# Substitutions in a minibinder against a DUF4365 domain protein

The surface that the binder covers is made mostly of loops, with parts of strands and helices among them. It mixes prolines and aromatic and aliphatic side chains with exposed backbone and several charged groups. It belongs to a DUF4365 domain-containing protein from Nostocales, and the sequence here may be one domain of that protein.

Target sequence: MQTEQPWYIGLRSEALTKVYLTRRDDLIISQPPQKDAGGLDFLVTITKDGNYSGRIFGVQVKATASSSELIQQHNFFKLKNIKYNIKSFKDLPFPLCLFFFTLDNDKGYYKWILEPIVKDGNNAALKFNENDELRNLNDQEIDNIIAIVNNWYDHKINFVA

The binder has 63 residues and three helices.

Starting sequence: MSERMKKLVEYYAKNPEKVKKKSGNPDLLYYFDAFRKHSKSGSKWYLIILFALYNILLYLLRR

Backbone model:
């Protein structure tokens, strides 16, 4: 038997993700058809002048029923028992966040799965992030995500096939 | 995704030099290269990359 989580856990966590990403005016979300998505829940476009742009990041969504599954540490939260497997995503060519929700209080948290980094101002890269440290999800942190993603795109090397 | 848009994406994935003529957008070039690599390797991610390209092309066609 897989998990005994409530029937609504997927539906509610997706709804919460939509609320967090659409209560602001600088993001457009897309949920690709399951057969096309390879398991990825959302693509998010950072808008330019209210329109689609070439700047995207992915969002994977997980949740648990009870906030008692989280342990607060100095600056971060950790799950008592890891409930997700992110290794399949490491080959994606764009930044990817995990959004995590505790559904007894509808609180959101996030971490990078594929962290956009810029080495010494020269090379944009994606770091597969295996640590389990979660941060609070709020509009300030979404601003930080957007800024980091935009900086990554600013430093990408053009490829010619 | 419309069939016309899919053919357009496939055309530019095979003809990257024409992407430069059509658009100077470096994000577009990056994703065409990623699509070609993942399509070649049989990666399960090639379809999500195609979807990303579709979203970018919607932007360009509105110009």
């Amino acid at each position: 038997m897989q998990t005994e989580q409530p029937w609504y856990i997927g539906l509610r966590s997706e709804a919460l993700t939509k609320v967090y990403l659409t209560r602001r005016d600088d993001l457009i979300i897309s949920q690709p058809p399951q057969k096309d998505a390879g398991g990825l829940d959302f693509l998010v476009t950072i808008t330019k002048d209210g329109n689609y742009s070439g700047r995207i990041f992915g969002v994977q969504v997980k949740a648990t029923a009870s906030s008692s599954e989280l342990i607060q540490q100095h600056n971060f939260f950790k799950l008592k028992n890891i409930k997700y497997n992110i290794k399949s995503f490491k080959d994606l060519p764009f930044p990817l966040c995990l959004f995590f929700f505790t559904l007894d209080n509808d609180k959101g948290y996030y971490k990078w799965i594929l962290e956009p980094i810029v080495k010494d101002g020269n090379n944009a890269a994606l770091k597969f992030n295996e640590n389990d440290e979660l941060r609070n999800l709020n509009d300030q942190e979404i601003d930080n995500i957007i800024a980091i993603v935009n900086n990554w795109y600013d430093h990408k090397i053009n490829f010619v096939a | 995704m419309s069939e016309r848009m899919k053919k357009l994406v496939e055309y530019y994935a095979k003809n990257p030099e024409k992407v430069k003529k059509k658009s100077g957008n470096p994000d577009l070039l990056y994703y065409f290269d990623a699509f070609r690599k993942h399509s070649k390797s049989g990666s399960k991610w090639y379809l999500i990359i195609l979807f990303a390209l579709y979203n970018i092309l919607l932007y360009l066609l509105r110009r």

None of these binders has been made or tested, so all structures and binding effects are predictions. Each mutant is compared with the baseline, the best design so far. The first baseline is the starting design, which cannot be placed on the target with confidence. Substitutions always refer to the binder.

## 1. D33Q+W45Y

If the binder is given D33Q+W45Y, it will likely bind the target about as well as before. The pair removes a negative charge from helix 2 and shrinks an aromatic side chain in helix 3. Neither design has a reliable placement, so contacts cannot explain the result. The baseline stays.

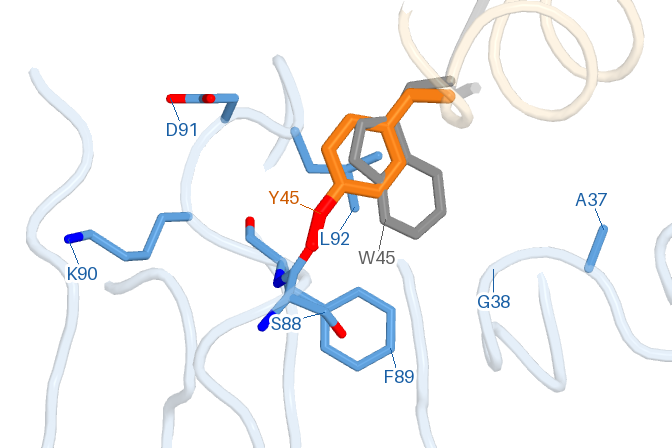
W45Y near target G38, F89, K90, D91 and L92, with the old side chain in gray, the new one in orange and target residues in blue. Dashes in these pictures mark polar contacts in a single prediction; the discussion ignores those that don't recur across predictions.

## 2. Y59E

When it comes to Y59E, predicted binding stays about where it is. An aromatic ring near the end of helix 3 gives way to a carboxylate. The binder's position remains uncertain, so neither side chain has a dependable partner, and the substitution is not kept.

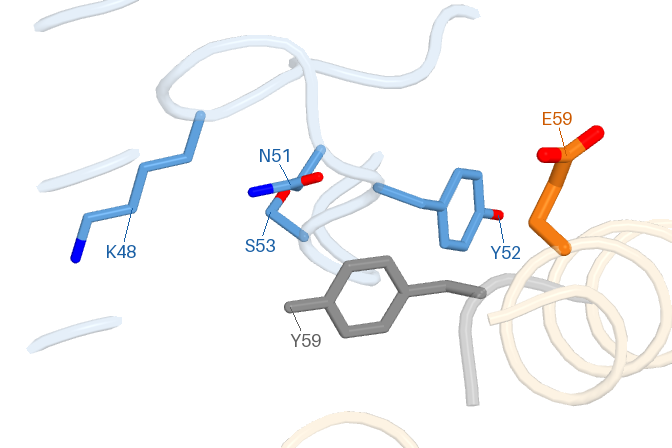
Y59E with target K48, N51, Y52 and S53.

## 3. D27Q+Y31W

The D27Q+Y31W mutant roughly keeps its predicted affinity. In helix 2, an acid becomes a neutral amide and a phenol becomes a larger indole. The complex is poorly defined before and after, so the tie says little about what either position prefers. The pair is set aside.

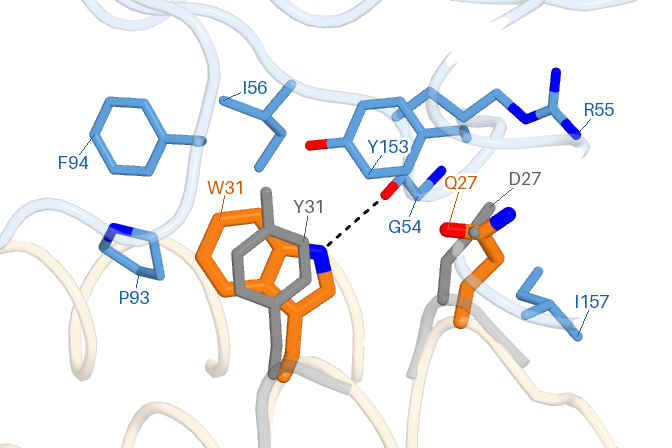
D27Q+Y31W with target R55, P93, F94, Y153 and I157.

## 4. D33I

With D33I, the complex is predicted to form less readily. Neither version docks convincingly, leaving no contacts to account for the loss. A hydrophobic, β-branched side chain may simply suit this spot on helix 2 poorly. The baseline keeps D33.

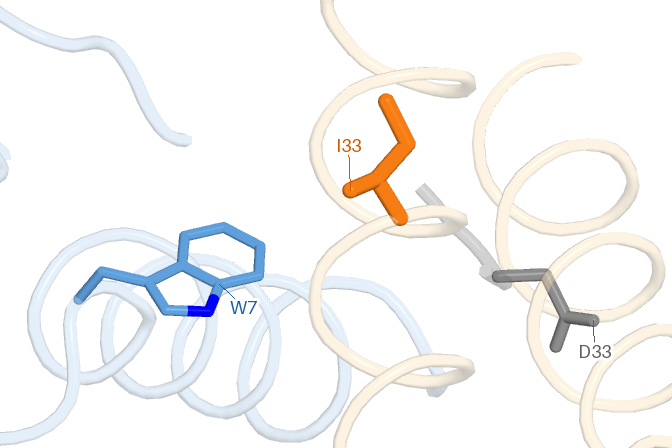
D33I with target W7, the old binder laid onto the new pose.

## 5. R36M

The R36M change seems to do next to nothing for modelled binding. It replaces a positive charge in helix 2 with a flexible, nonpolar side chain. The arginine has no trustworthy placement and the methionine finds no lasting partner on the target, so it appears to add nothing to the interface. R36 stays.

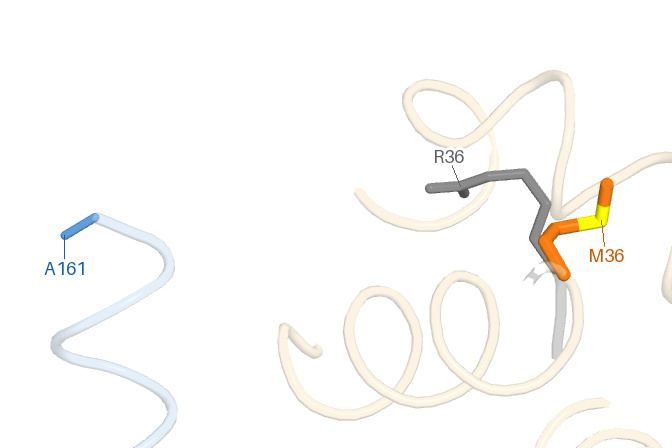
R36M with target A161.

## 6. L47V

The binder with L47V should bind the target about as avidly as the baseline. This helix 3 side chain becomes shorter but remains hydrophobic. Docking is unresolved with either residue, and the starting design remains the baseline.

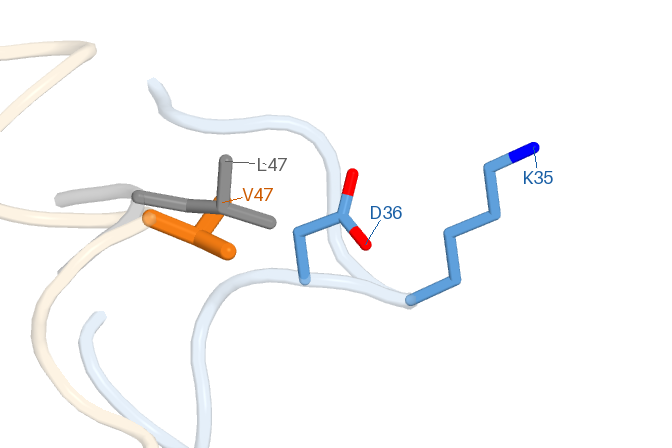
L47V with target K35 and D36.

## 7. N55Q

Given N55Q, the binder will likely bind the target much as before. The amide in helix 3 now reaches one methylene farther. The asparagine's contacts cannot be assigned, and the glutamine only grazes target S30 and Y52, apparently too lightly to matter. It is not carried forward.

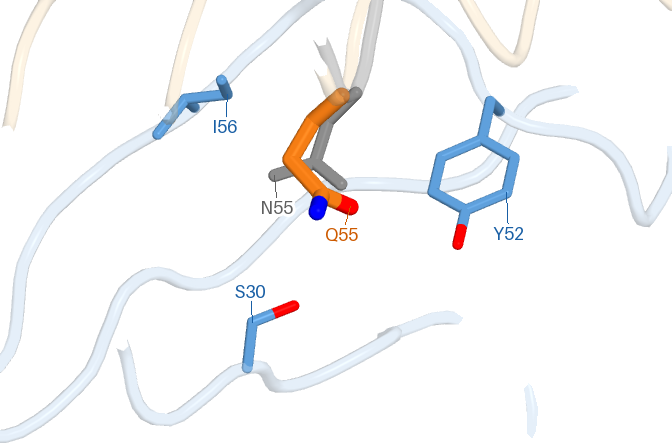
N55Q with target S30, Y52 and I56.

## 8. A52N

As for A52N, predicted binding gets better. Where the alanine design has no settled position, binder N52 in helix 3 hydrogen-bonds to the backbone of target G54 and rests against target G54 and I56.

Glycine has no side chain to shield its backbone, so a short amide can approach closely and make a bond that alanine's methyl group cannot. That directional contact plausibly helps fix the helix in place. The A52N mutant becomes the baseline.

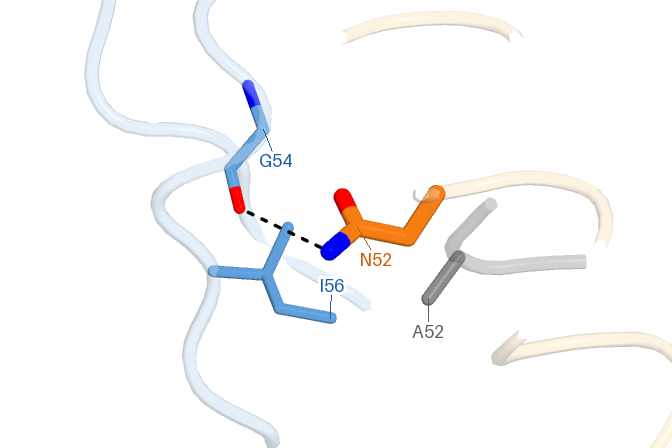
A52N with target G54 and I56.

## 9. L29I

The L29I mutant loses predicted affinity. Binder L29 in helix 2 only brushes target F159, yet with isoleucine the binder can no longer be placed reliably. So faint a contact hardly explains the loss, and branching next to the backbone may instead disturb the helix or its packing. L29 is retained.

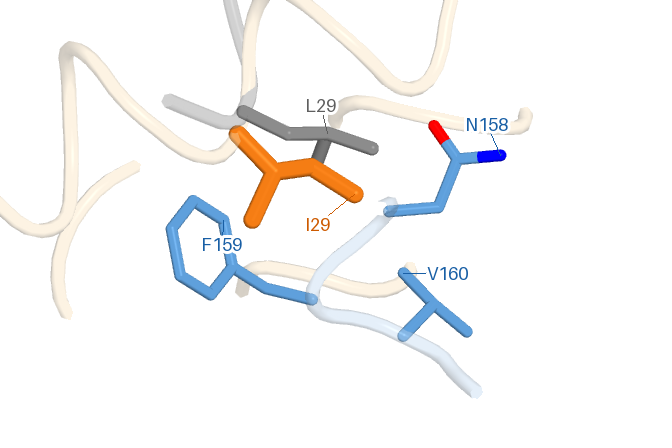
L29I with target N158, F159 and V160, the mutant laid onto the earlier design's pose.

## 10. K44A

After K44A, the complex is expected to form about as readily. The lysine, in the loop before helix 3, lightly touches target D36, G38 and S88, while alanine keeps only the touch on D36. Next door, binder W45 gains packing against target G38. The lysine's contacts appear either dispensable or offset by that gain, and the baseline is unchanged.

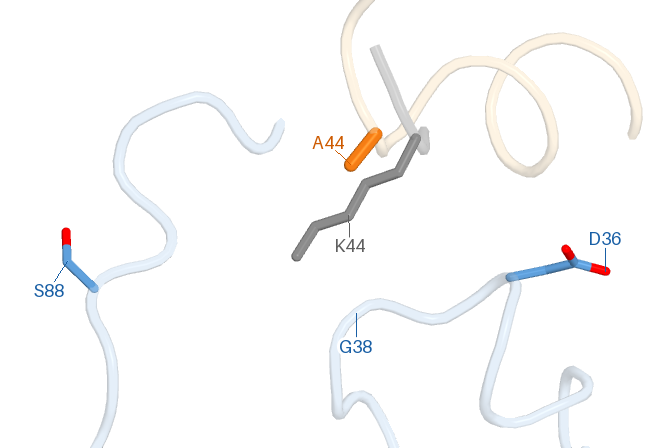
K44A with target D36, G38 and S88.

## 11. N55L

The N55L change seems to hurt predicted binding. Binder N55 lies against target Y52, whereas the leucine mutant has no well-defined binding position. The two side chains are similar in size, which suggests that a polar amide suits this site better than a hydrocarbon. The tie for N55Q fits that reading, although it comes from a different baseline. N55 stays.

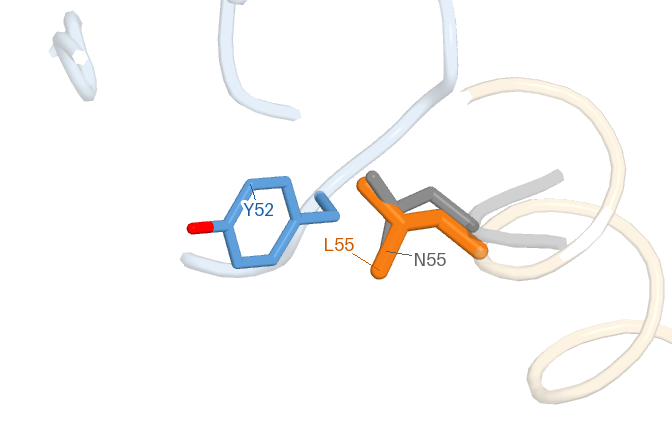
N55L with target Y52, the mutant laid onto the earlier design's pose.

## 12. Y59E

The binder with Y59E, now on top of A52N, should bind the target far more avidly than the baseline. The tyrosine leans on target K48, and the glutamate lies against target N51 instead. More changes farther away: binder H38 gains packing with target D91, and binder W45 meets target G38 and hydrogen-bonds to the backbone of target K90.

No salt bridge appears for the glutamate, so the benefit may come from the whole binder seating better without the bulky ring. The same substitution is neutral in mutant 2, which suggests that it needs binder N52 to position the helix first. The baseline is now A52N+Y59E.

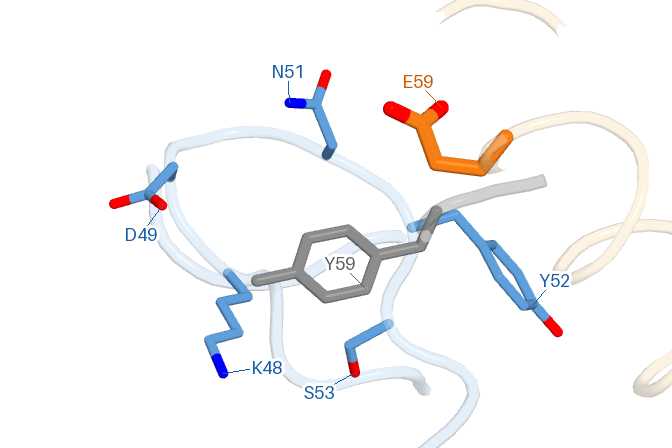
Y59E with target K48, D49, N51, Y52 and S53.

## 13. D33E+E59M

If the binder is given D33E+E59M, it will likely bind the target far worse. Binder position 33 goes from no stable contact to a glancing one with target F159. Binder position 59 moves from target N51 to target Y52, and binder F51 loses its packing against target S30 and P33.

Methionine may draw helix 3 toward the aromatic ring at the expense of those contacts, but the effects of the two substitutions cannot be separated. Both are dropped.

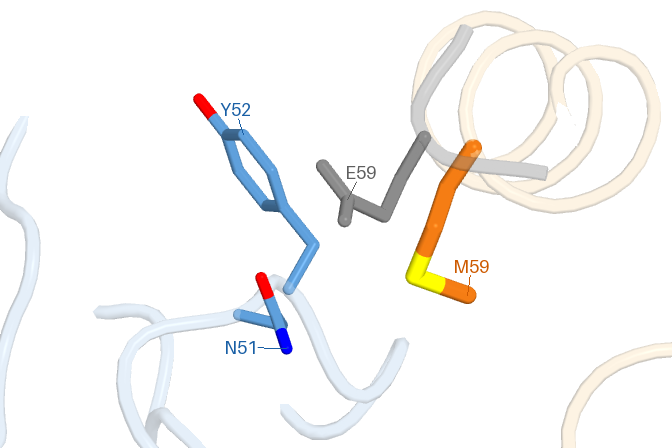
E59M with target N51 and Y52.

## 14. N52Q

When it comes to N52Q, predicted binding gets much worse. In this baseline, binder N52 hydrogen-bonds to target Y52 and the backbone of target G54, and packs against target G54 and I56. Glutamine keeps both bonds and the I56 contact but loses the packing with G54.

Elsewhere, binder W45 comes away from target G38 and binder I56 from target Y52. New contacts of binder D27 with target G54 and binder L29 with target F159 evidently do not compensate. The extra methylene probably makes the binder shift to preserve the same bonds, so length matters as well as chemistry. N52 stays.

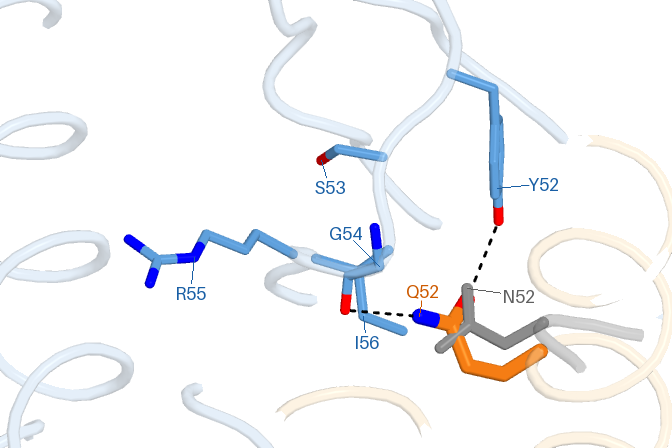
N52Q with target Y52, G54 and I56.

## 15. D27W

The D27W mutant loses a great deal of predicted affinity. Binder D27, early in helix 2, packs against target R55 and forms salt bridges with target R55 and K156. With tryptophan, no dependable arrangement of the complex emerges. Removing the charge that matches this basic patch is a likely cause, and the indole's bulk may add to it. The baseline keeps D27.

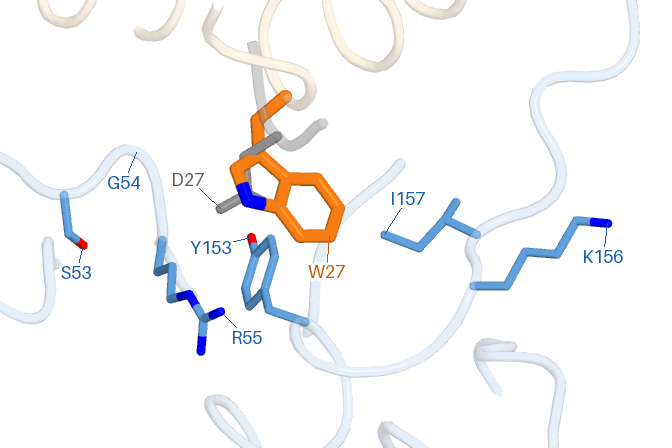
D27W with target R55, Y153, K156 and I157.

## 16. Y31R

With Y31R, the complex is predicted to form far less readily. Binder Y31 in helix 2 sits against target P93, F94 and Y153, and hydrogen-bonds to target Y153 and the backbone of target P93. The arginine mutant cannot be docked with confidence.

Arginine can donate hydrogen bonds, but it lacks the aromatic ring and would bring a charge into a largely nonpolar patch, which probably explains the loss. Y31 is retained.

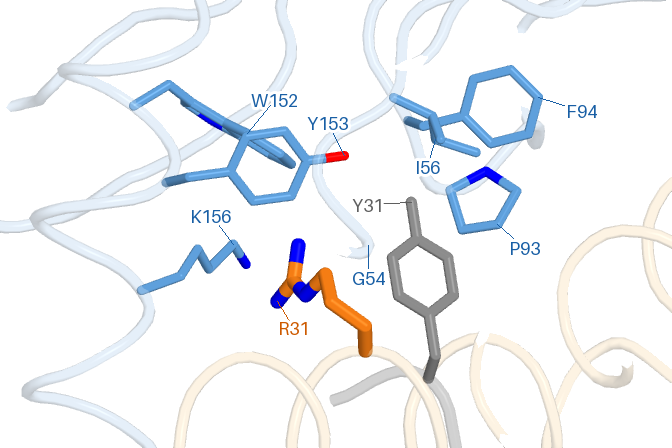
Y31R with target P93, F94, W152 and Y153.

## 17. A13V+I56L

The A13V+I56L change seems to help predicted binding. Binder position 13, in helix 1, has no persistent target contact with either side chain. In helix 3, binder I56 packs against target Y52 and G54, and leucine keeps both while adding target S53. Binder E59 also gains contact with target Y52.

Leucine branches farther from the backbone and may fit this loop more closely. An indirect contribution from valine remains possible, since neither substitution is tried alone. Both enter the baseline.

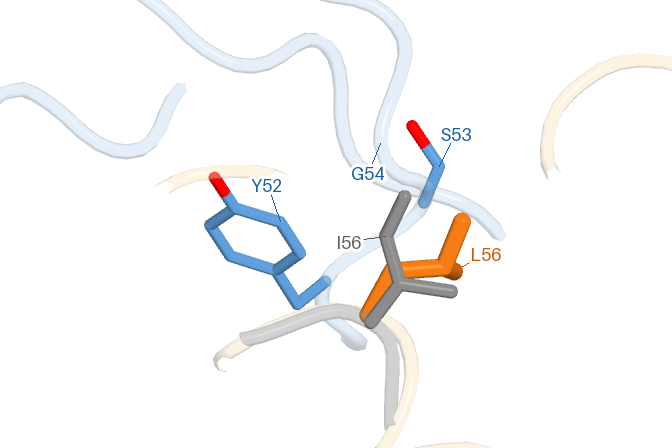
I56L with target Y52, S53 and G54.

## 18. N52R

The binder with N52R should bind the target far less avidly than the baseline. Asparagine hydrogen-bonds to target Y52 and the backbone of target G54 while nestling against target G54 and I56. With arginine, the binder's placement becomes uncertain. As with glutamine, the side chain is probably too long for this close approach, and here it also carries a charge. N52 stays.

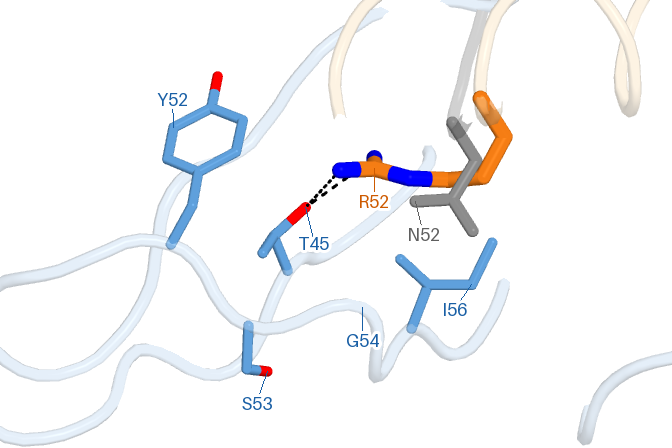
N52R with target T45, Y52, G54 and I56.

## The final design

The best design is mutant 17, which carries A13V+A52N+I56L+Y59E relative to the start. It is predicted to bind far better than the starting design, with a confidently modelled interface.

Final sequence: MSERMKKLVEYYVKNPEKVKKKSGNPDLLYYFDAFRKHSKSGSKWYLIILFNLYNLLLELLRR

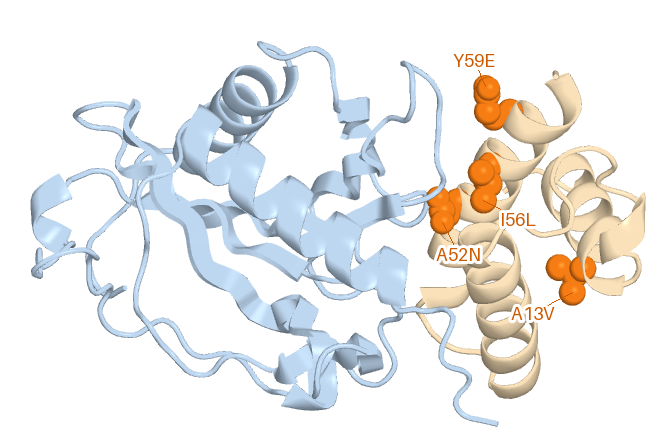
The whole final complex, with the target in pale blue, the binder in pale orange and the side chains that differ from the start as orange spheres.

## What this target wants from a binder

The predictions favor an interface carried by helices 2 and 3, with helix 3 held close to the target loop from N51 to G54. Binder position 52 wants a short amide that can bond to the exposed backbone, and asparagine outperforms alanine, glutamine and arginine. Around it, the favored binder residues are a polar N55, an aliphatic L56 (tried only with A13V) and E59, whose benefit appears once N52 is present.

On helix 2, the predictions favor an acid at binder position 27, facing target R55. At position 31 they favor an aromatic side chain that can also hydrogen-bond, facing target P93 and Y153. Each preference rests on one drastic substitution in a well-placed design. Binder Y30 and H38 extend this face with bonds to the backbones of target P93 and D91, respectively.

Much of the remaining modelled contact is hydrophobic. Binder W45 lies among target L40, F89 and L92, while binder L47, I48, I49 and F51 together cover target P33, L43, P93 and F94. These roles are read from the final structure rather than isolated by mutants.

The predictions argue against longer side chains at binder position 52, tryptophan at 27, arginine at 31, leucine at 55, isoleucine at 29 or 33, and the pair D33E+E59M. They also suggest revisiting neutral substitutions once a binder has a defined position, because a tie between two poorly placed designs can hide a large preference.